# Nanobody substitutions against a peptidase S24/S26A/S26B/S26C domain-containing protein

The starting design is a 118-residue nanobody modelled against a peptidase S24/S26A/S26B/S26C domain-containing protein, of which the sequence shown may be one domain. It sits mainly on the target's strands, using its CDR loops. All structures and binding effects here come from computer models, with nothing measured.

Target: MSDLDTPQEIFNTNCSTNSEPFALQNLGKYMIPEFSENCIVIIDPSMKIHNHAYTVVRYDMEIYFRQYIERGSRKFLICLNTQYDDIELKGEFTVVGCVIQQKQRKQKPLHYYHLNTSTKEMSFSASGTLKNNKEKQL

Starting design: QVQLVETGGGLVQAGGSLRLSCATSGFPLSPYDMGWYRQAPGKERELVASISSGGRTNYADSVKGRFTISRDNAKNTISLEMNSLKPDDTAVYYCNINKFGGLLLSNWGQGTQVTVSS

This is the structural model for those sequences.
Amino acid sequence: MSDLDTPQEIFNTNCSTNSEPFALQNLGKYMIPEFSENCIVIIDPSMKIHNHAYTVVRYDMEIYFRQYIERGSRKFLICLNTQYDDIELKGEFTVVGCVIQQKQRKQKPLHYYHLNTSTKEMSFSASGTLKNNKEKQL
Amino acid sequence: QVQLVETGGGLVQAGGSLRLSCATSGFPLSPYDMGWYRQAPGKERELVASISSGGRTNYADSVKGRFTISRDNAKNTISLEMNSLKPDDTAVYYCNINKFGGLLLSNWGQGTQVTVSS
């Protein structure tokens, strides 16, 4: 049985020991179905933005919780809810941080990043996985 | 961890003034739009003033012209100057991210009580 999620992007990151994750409550429907209204997202300010990251970004005097997507040289903030328009980033923007976890009431958190302890490479999974599920690795 | 510490409330007569302060820590303040909220007994918490990362302000109609929100990112502080206070302004006051951007900090501070006597 393979736990195959959506395609994953593997990348190297530098972890900052001086940055602490913090929790935000998602109030909108822009990121359904992955992020339900009122879910808690954990933001890591030290995580560098990368293709497909779920991010909080300041752009054009507004703050957005969106998926960051690169299409060639063009950069976009994508709503997972297809009822809403995407935003093309055509200038300076500030990355507040990347979403590393989400939590819903009475559910185990979903984790979007996993560290390979042997290679020290961080991998991203857009579908998330449960942390501390007892792996049936026997 | 995120901390929001509201201070500066008190008892004041109608027509008086107060200045509230919100000390923030545990998150990067500068990129966020911030707001002051209030909650009167038996009512929902409502946004009364907001200030963008760049300093653009907005106010609820009930406080427009009387309240002034400001921020000092270097000191991690958001302030609310309240003038011409009315008994209807009596509430506990809280700071947080501006909810109309679709996000809130999940933790609220204790708030600071403002009581306006007639």

Numbering is sequential along each chain, without an antibody scheme. In the binder's CDR3, G102, L104 and S106 form backbone hydrogen bonds with target L27, Q25 and A23, respectively, much as neighboring strands do. Binder L103 and L105 rest on target L24, while CDR1 covers target F22, I63 and V96. Binder D33 forms a salt bridge with target R58 but lies near the like-charged target E62.

Each round makes one binder substitution in the working design, the best so far, and is compared with it.

## Round 1: L103Y

What happens when this CDR3 leucine becomes tyrosine?

Prediction: The substitution is strongly disfavored by the calculation. L103 nestles against target L24, V56 and F65, whereas the variant has no reliable binding pose. A larger ring with a polar hydroxyl may fit this hydrophobic patch poorly. Leucine stays.

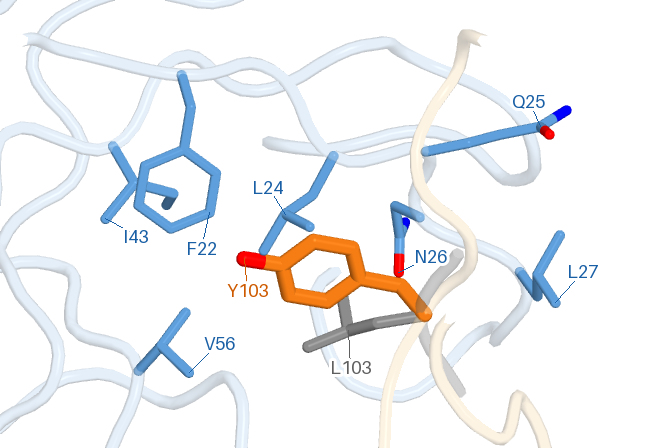
L103Y laid onto the earlier pose near target L24, V56 and F65, with the old side chain gray, the new one orange and target residues blue. Throughout, dashed lines are the polar contacts of just the one model drawn; some don't hold up in repeat predictions, and the text doesn't count them.

## Round 2: G102M

How does methionine fare in place of this CDR3 glycine?

Prediction: It is predicted to impair binding severely. G102 hydrogen-bonds to the backbone of target L27, but the variant cannot be placed with confidence, leaving the cause unclear. Glycine stays.

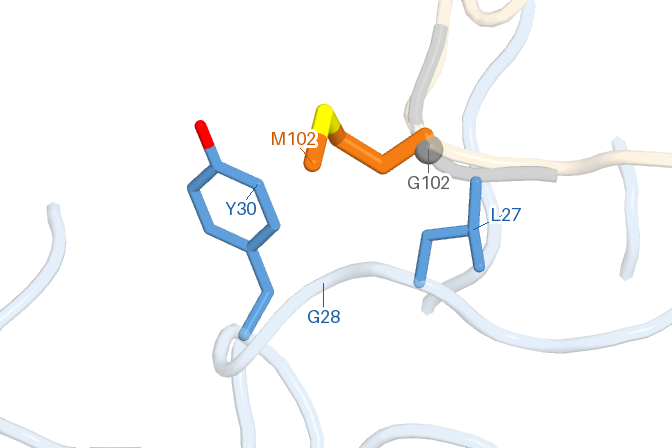
G102M beside target L27, G28 and Y30.

## Round 3: F100R

What follows from exchanging a CDR3 phenylalanine for arginine?

Prediction: The exchange is predicted to stabilize the complex. F100 has no consistent partner, while R100 forms a salt bridge with target E62, a plausible source of the gain. Binder D33 no longer sits close to that glutamate, binder S53 gains a hydrogen bond to target R58, and binder V2 leaves target F22. F100R joins the working design.

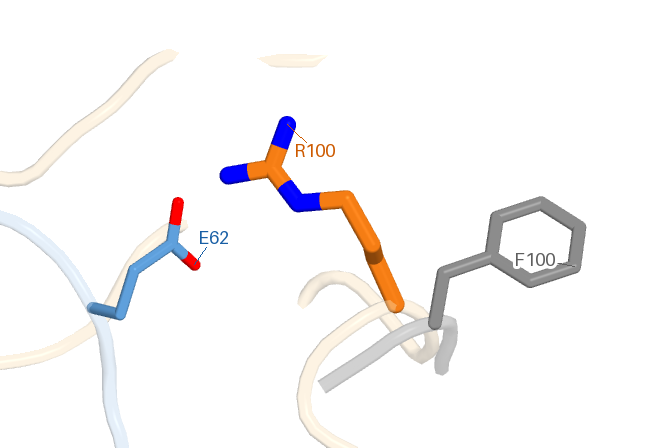
F100R with target E62.

## Round 4: S53V

How does valine compare with serine in CDR2?

Prediction: Valine is predicted to be tolerated, without benefit. It replaces the hydrogen bond to target R58 with nonpolar contact. The binder loses its R100 salt bridge and some CDR1 packing, but V2 returns to target F22 and S106 gains a hydrogen bond to target A23. These shifts may cancel. Serine is retained.

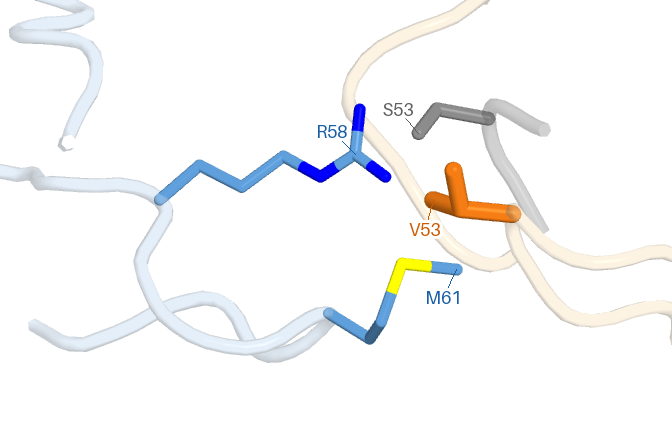
S53V near target R58 and M61.

## Round 5: P31G

What if this CDR1 proline becomes glycine?

Prediction: The change is computed to be neutral. Glycine keeps the backbone hydrogen bond that P31 now makes to target R58 but gives up contact with target V96. Binder S53 loses its hydrogen bond, and V2 regains target F22. Proline's ring seems to contribute little, though the working design keeps it.

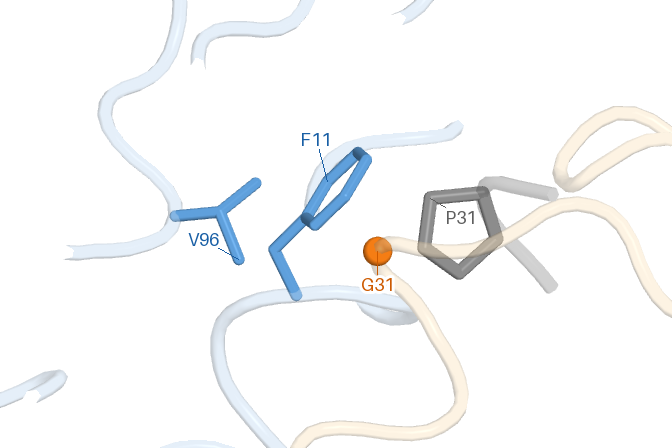
P31G near target F11 and V96.

## Round 6: L104K

What does lysine do at this CDR3 position?

Prediction: It is predicted to be highly damaging. L104 pairs with the backbone of target Q25 and leans on target L27; with lysine, no dependable pose emerges. A charged side chain probably makes a poor partner for that leucine. L104 remains.

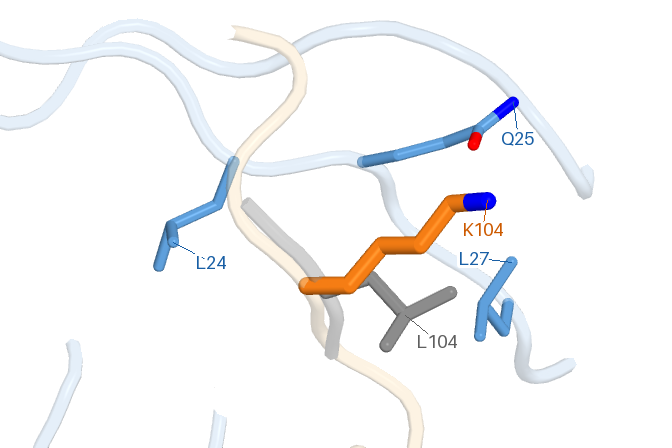
L104K near target L24, Q25 and L27.

## Round 7: G102M

How does this CDR3 substitution fare with R100 present?

Prediction: This time it is predicted to be tolerated, though it brings no gain. M102 preserves the backbone bond to target L27 and adds packing against target L27 and G28, while binder V2 again touches target F22. The contrast with round 2 may reflect support from R100 or uncertainty in the modelling. Glycine is kept.

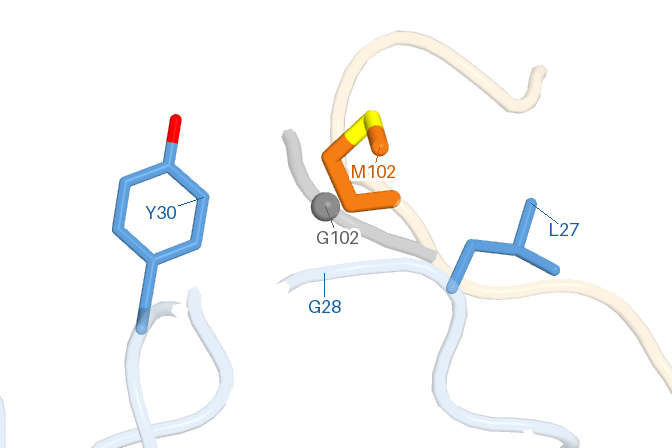
G102M in the R100 design, beside target L27, G28 and Y30.

## Round 8: P28E

What is the effect of glutamate at this CDR1 position?

Prediction: The calculation neither favors nor disfavors it. P28 lies against target F22 and P45, whereas E28 finds no lasting partner. Binder V2 picks up target F22, and binder D33 again approaches target E62. The proline's contacts appear dispensable, but the working design is unchanged.

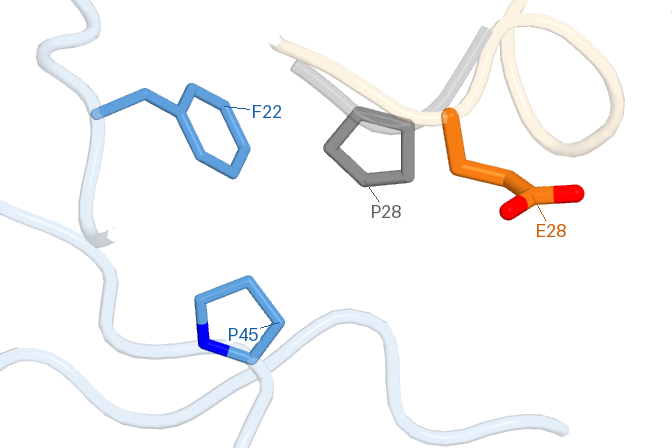
P28E near target F22 and P45.

## Round 9: L104M

How does methionine compare with this CDR3 leucine?

Prediction: Methionine is computed to be unfavorable. It keeps both the backbone bond to target Q25 and the contact with target L27, but binder S106 stops packing against target A23. Together with the lysine result, this suggests that leucine's branched, nonpolar shape helps seat the loop. Leucine is retained.

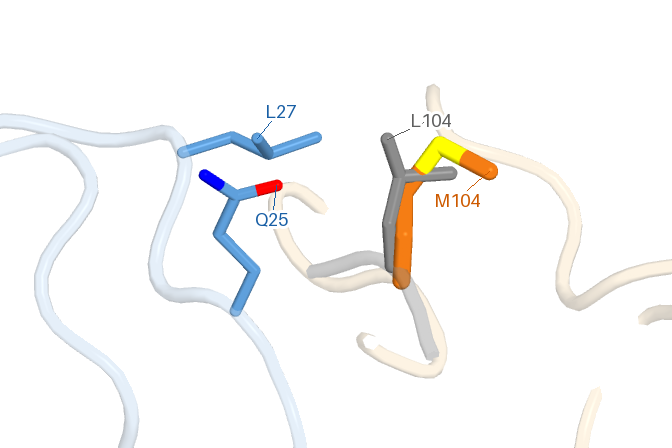
L104M with target Q25 and L27.

## Round 10: R56Y

What happens when a CDR2 arginine becomes tyrosine?

Prediction: Binding is predicted to stay about the same. Binder R56 rests against target M61, and Y56 makes no persistent contact, so this interaction probably matters little. Arginine stays.

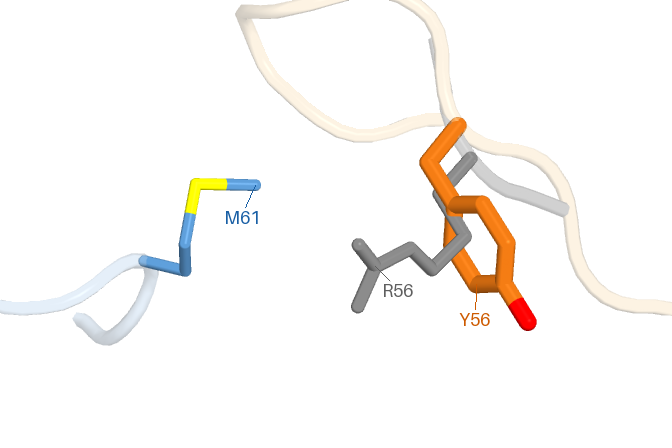
R56Y near target M61.

## Round 11: K99L

What comes of replacing this CDR3 lysine with leucine?

Prediction: The replacement is predicted to destabilize the complex greatly. K99 only grazes target L27, yet the variant has no trustworthy pose. So light a contact does not explain the loss; lysine might help shape the loop. It is kept.

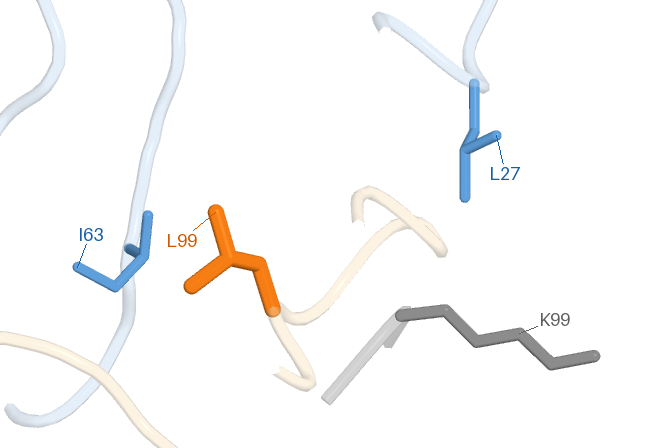
K99L laid onto the earlier pose near target L27 and I63.

## Round 12: P31L

How does leucine fare in place of this CDR1 proline?

Prediction: Leucine is predicted to improve binding. It preserves the backbone bond to target R58 and the contact with target V96, and also reaches target T94. Since glycine was neutral, the gain plausibly comes from covering surface beyond proline's reach. P31L is carried forward.

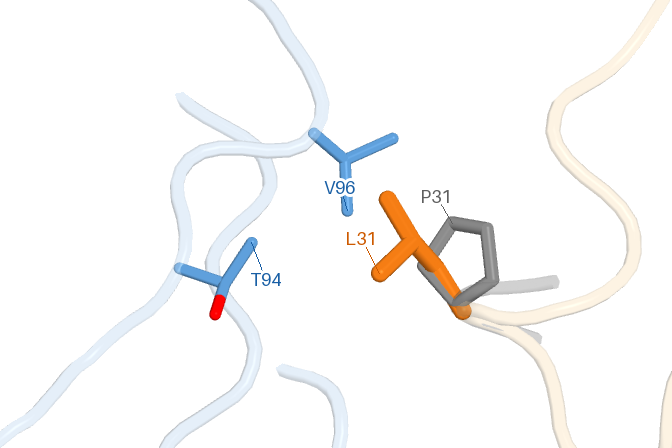
P31L with target T94 and V96.

## Round 13: K99L

How does this CDR3 substitution behave with L31 present?

Prediction: It is again strongly disfavored by the calculation. K99 still just brushes target L27, and the variant again lacks a convincing pose. The repeat supports a role for lysine that its contacts do not reveal. K99 stays.

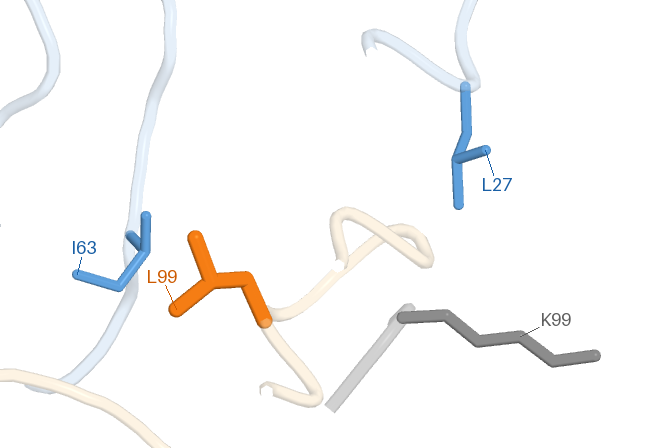
K99L laid onto the pose of the L31 design, near target L27 and I63.

## Round 14: L103I

What if this CDR3 leucine becomes its isomer?

Prediction: Isoleucine is predicted to impair binding. Where leucine packs against target L24, V56 and F65, isoleucine only skims these and neighboring residues. Branching closer to the backbone probably spoils the fit. Given the tyrosine result, shape seems to matter alongside hydrophobicity. Leucine remains.

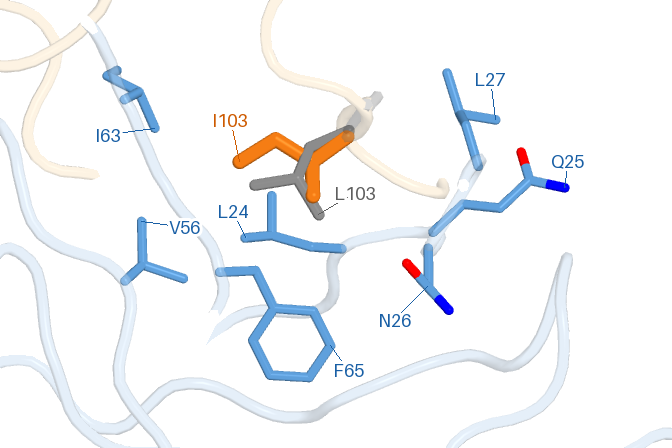
L103I among target L24, V56, I63 and F65.

## Round 15: L31W

What does tryptophan do at this CDR1 position?

Prediction: It is computed to be unfavorable. W31 still contacts target T94 and V96 but loses the backbone bond to target R58. Binder Y32 leaves target V96, and the salt bridges from binder D33 and R100 both disappear. The bulky ring may push its neighbors out of position. L31 is retained.

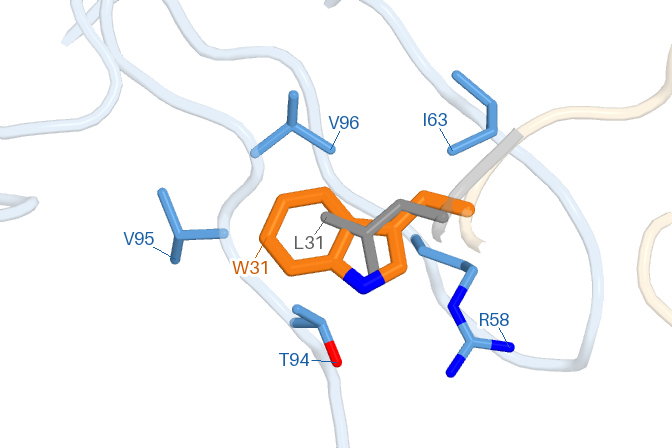
L31W near target R58, T94 and V96.

## Round 16: Y32F

What follows from removing this CDR1 tyrosine's hydroxyl?

Prediction: The removal is predicted to be advantageous. F32 touches target F22, I63 and V96 just as tyrosine does, while binder L105 loses contact with target F22. No new contact explains the gain, but this nonpolar patch may prefer a ring without a hydroxyl that must shed water. Y32F enters the working design.

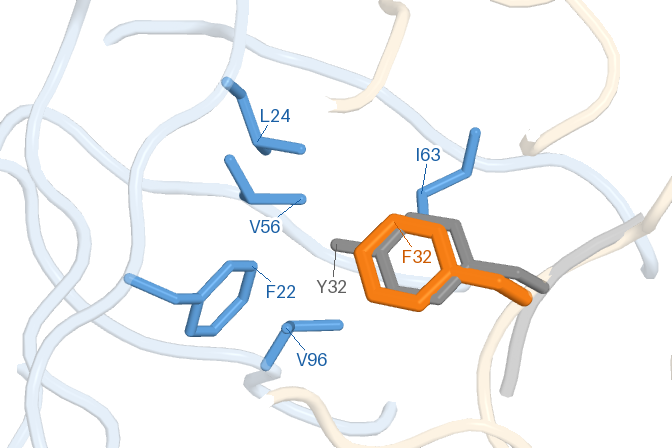
Y32F among target F22, I63 and V96.

## Round 17: G26T

How does threonine fare in place of this CDR1 glycine?

Prediction: Threonine is predicted to be very damaging. G26 makes only glancing contact with target N18 and F22, and the variant yields no credible pose. Those contacts leave the loss unexplained, although the loop may need a backbone conformation that suits glycine. G26 stays.

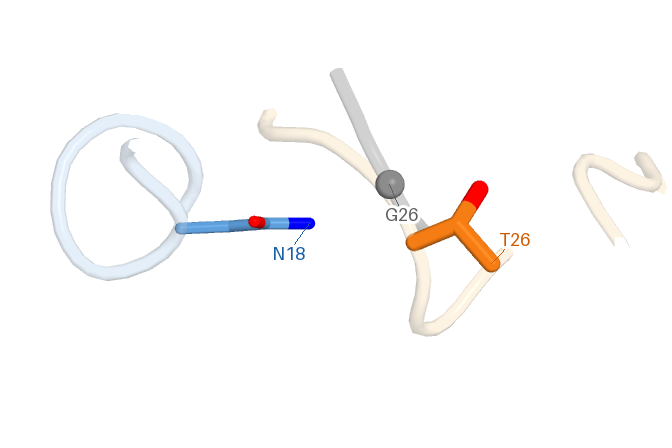
G26T laid onto the earlier pose near target N18.

## The final design

The best design carries F100R, P31L and Y32F. It has a confidently modelled interface and is predicted to bind far better than the starting design.

Final design: QVQLVETGGGLVQAGGSLRLSCATSGFPLSLFDMGWYRQAPGKERELVASISSGGRTNYADSVKGRFTISRDNAKNTISLEMNSLKPDDTAVYYCNINKRGGLLLSNWGQGTQVTVSS

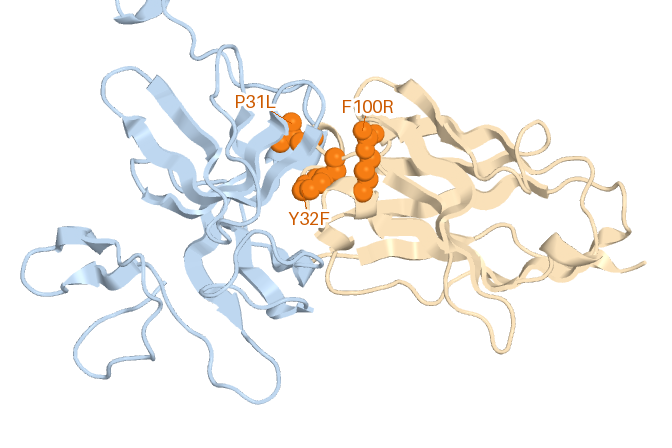
The final complex, with the target pale blue, the binder pale orange and the side chains changed by F100R, P31L and Y32F as orange spheres.

## What this target wants from a binder

The predictions favor a CDR3 that pairs with the target backbone at A23, Q25 and L27, supported by well-fitting nonpolar side chains. Leucine is preferred at binder 103, against target L24, V56 and F65, and at binder 104, against target L27. In CDR1, they favor leucine at 31 to cover target T94 and V96, and phenylalanine at 32 against target F22, I63 and V96.

Complementary charges complete the modelled interface: arginine at binder 100 meets target E62, and binder D33, never itself varied, meets target R58. Binder positions 28, 53 and 56 tolerate the substitutions tried, without gain.

The calculations argue against tryptophan at binder 31, tyrosine or isoleucine at 103, and lysine or methionine at 104, while methionine at 102 is neutral at best. They also favor keeping binder G26 and K99, despite how little either touches the target.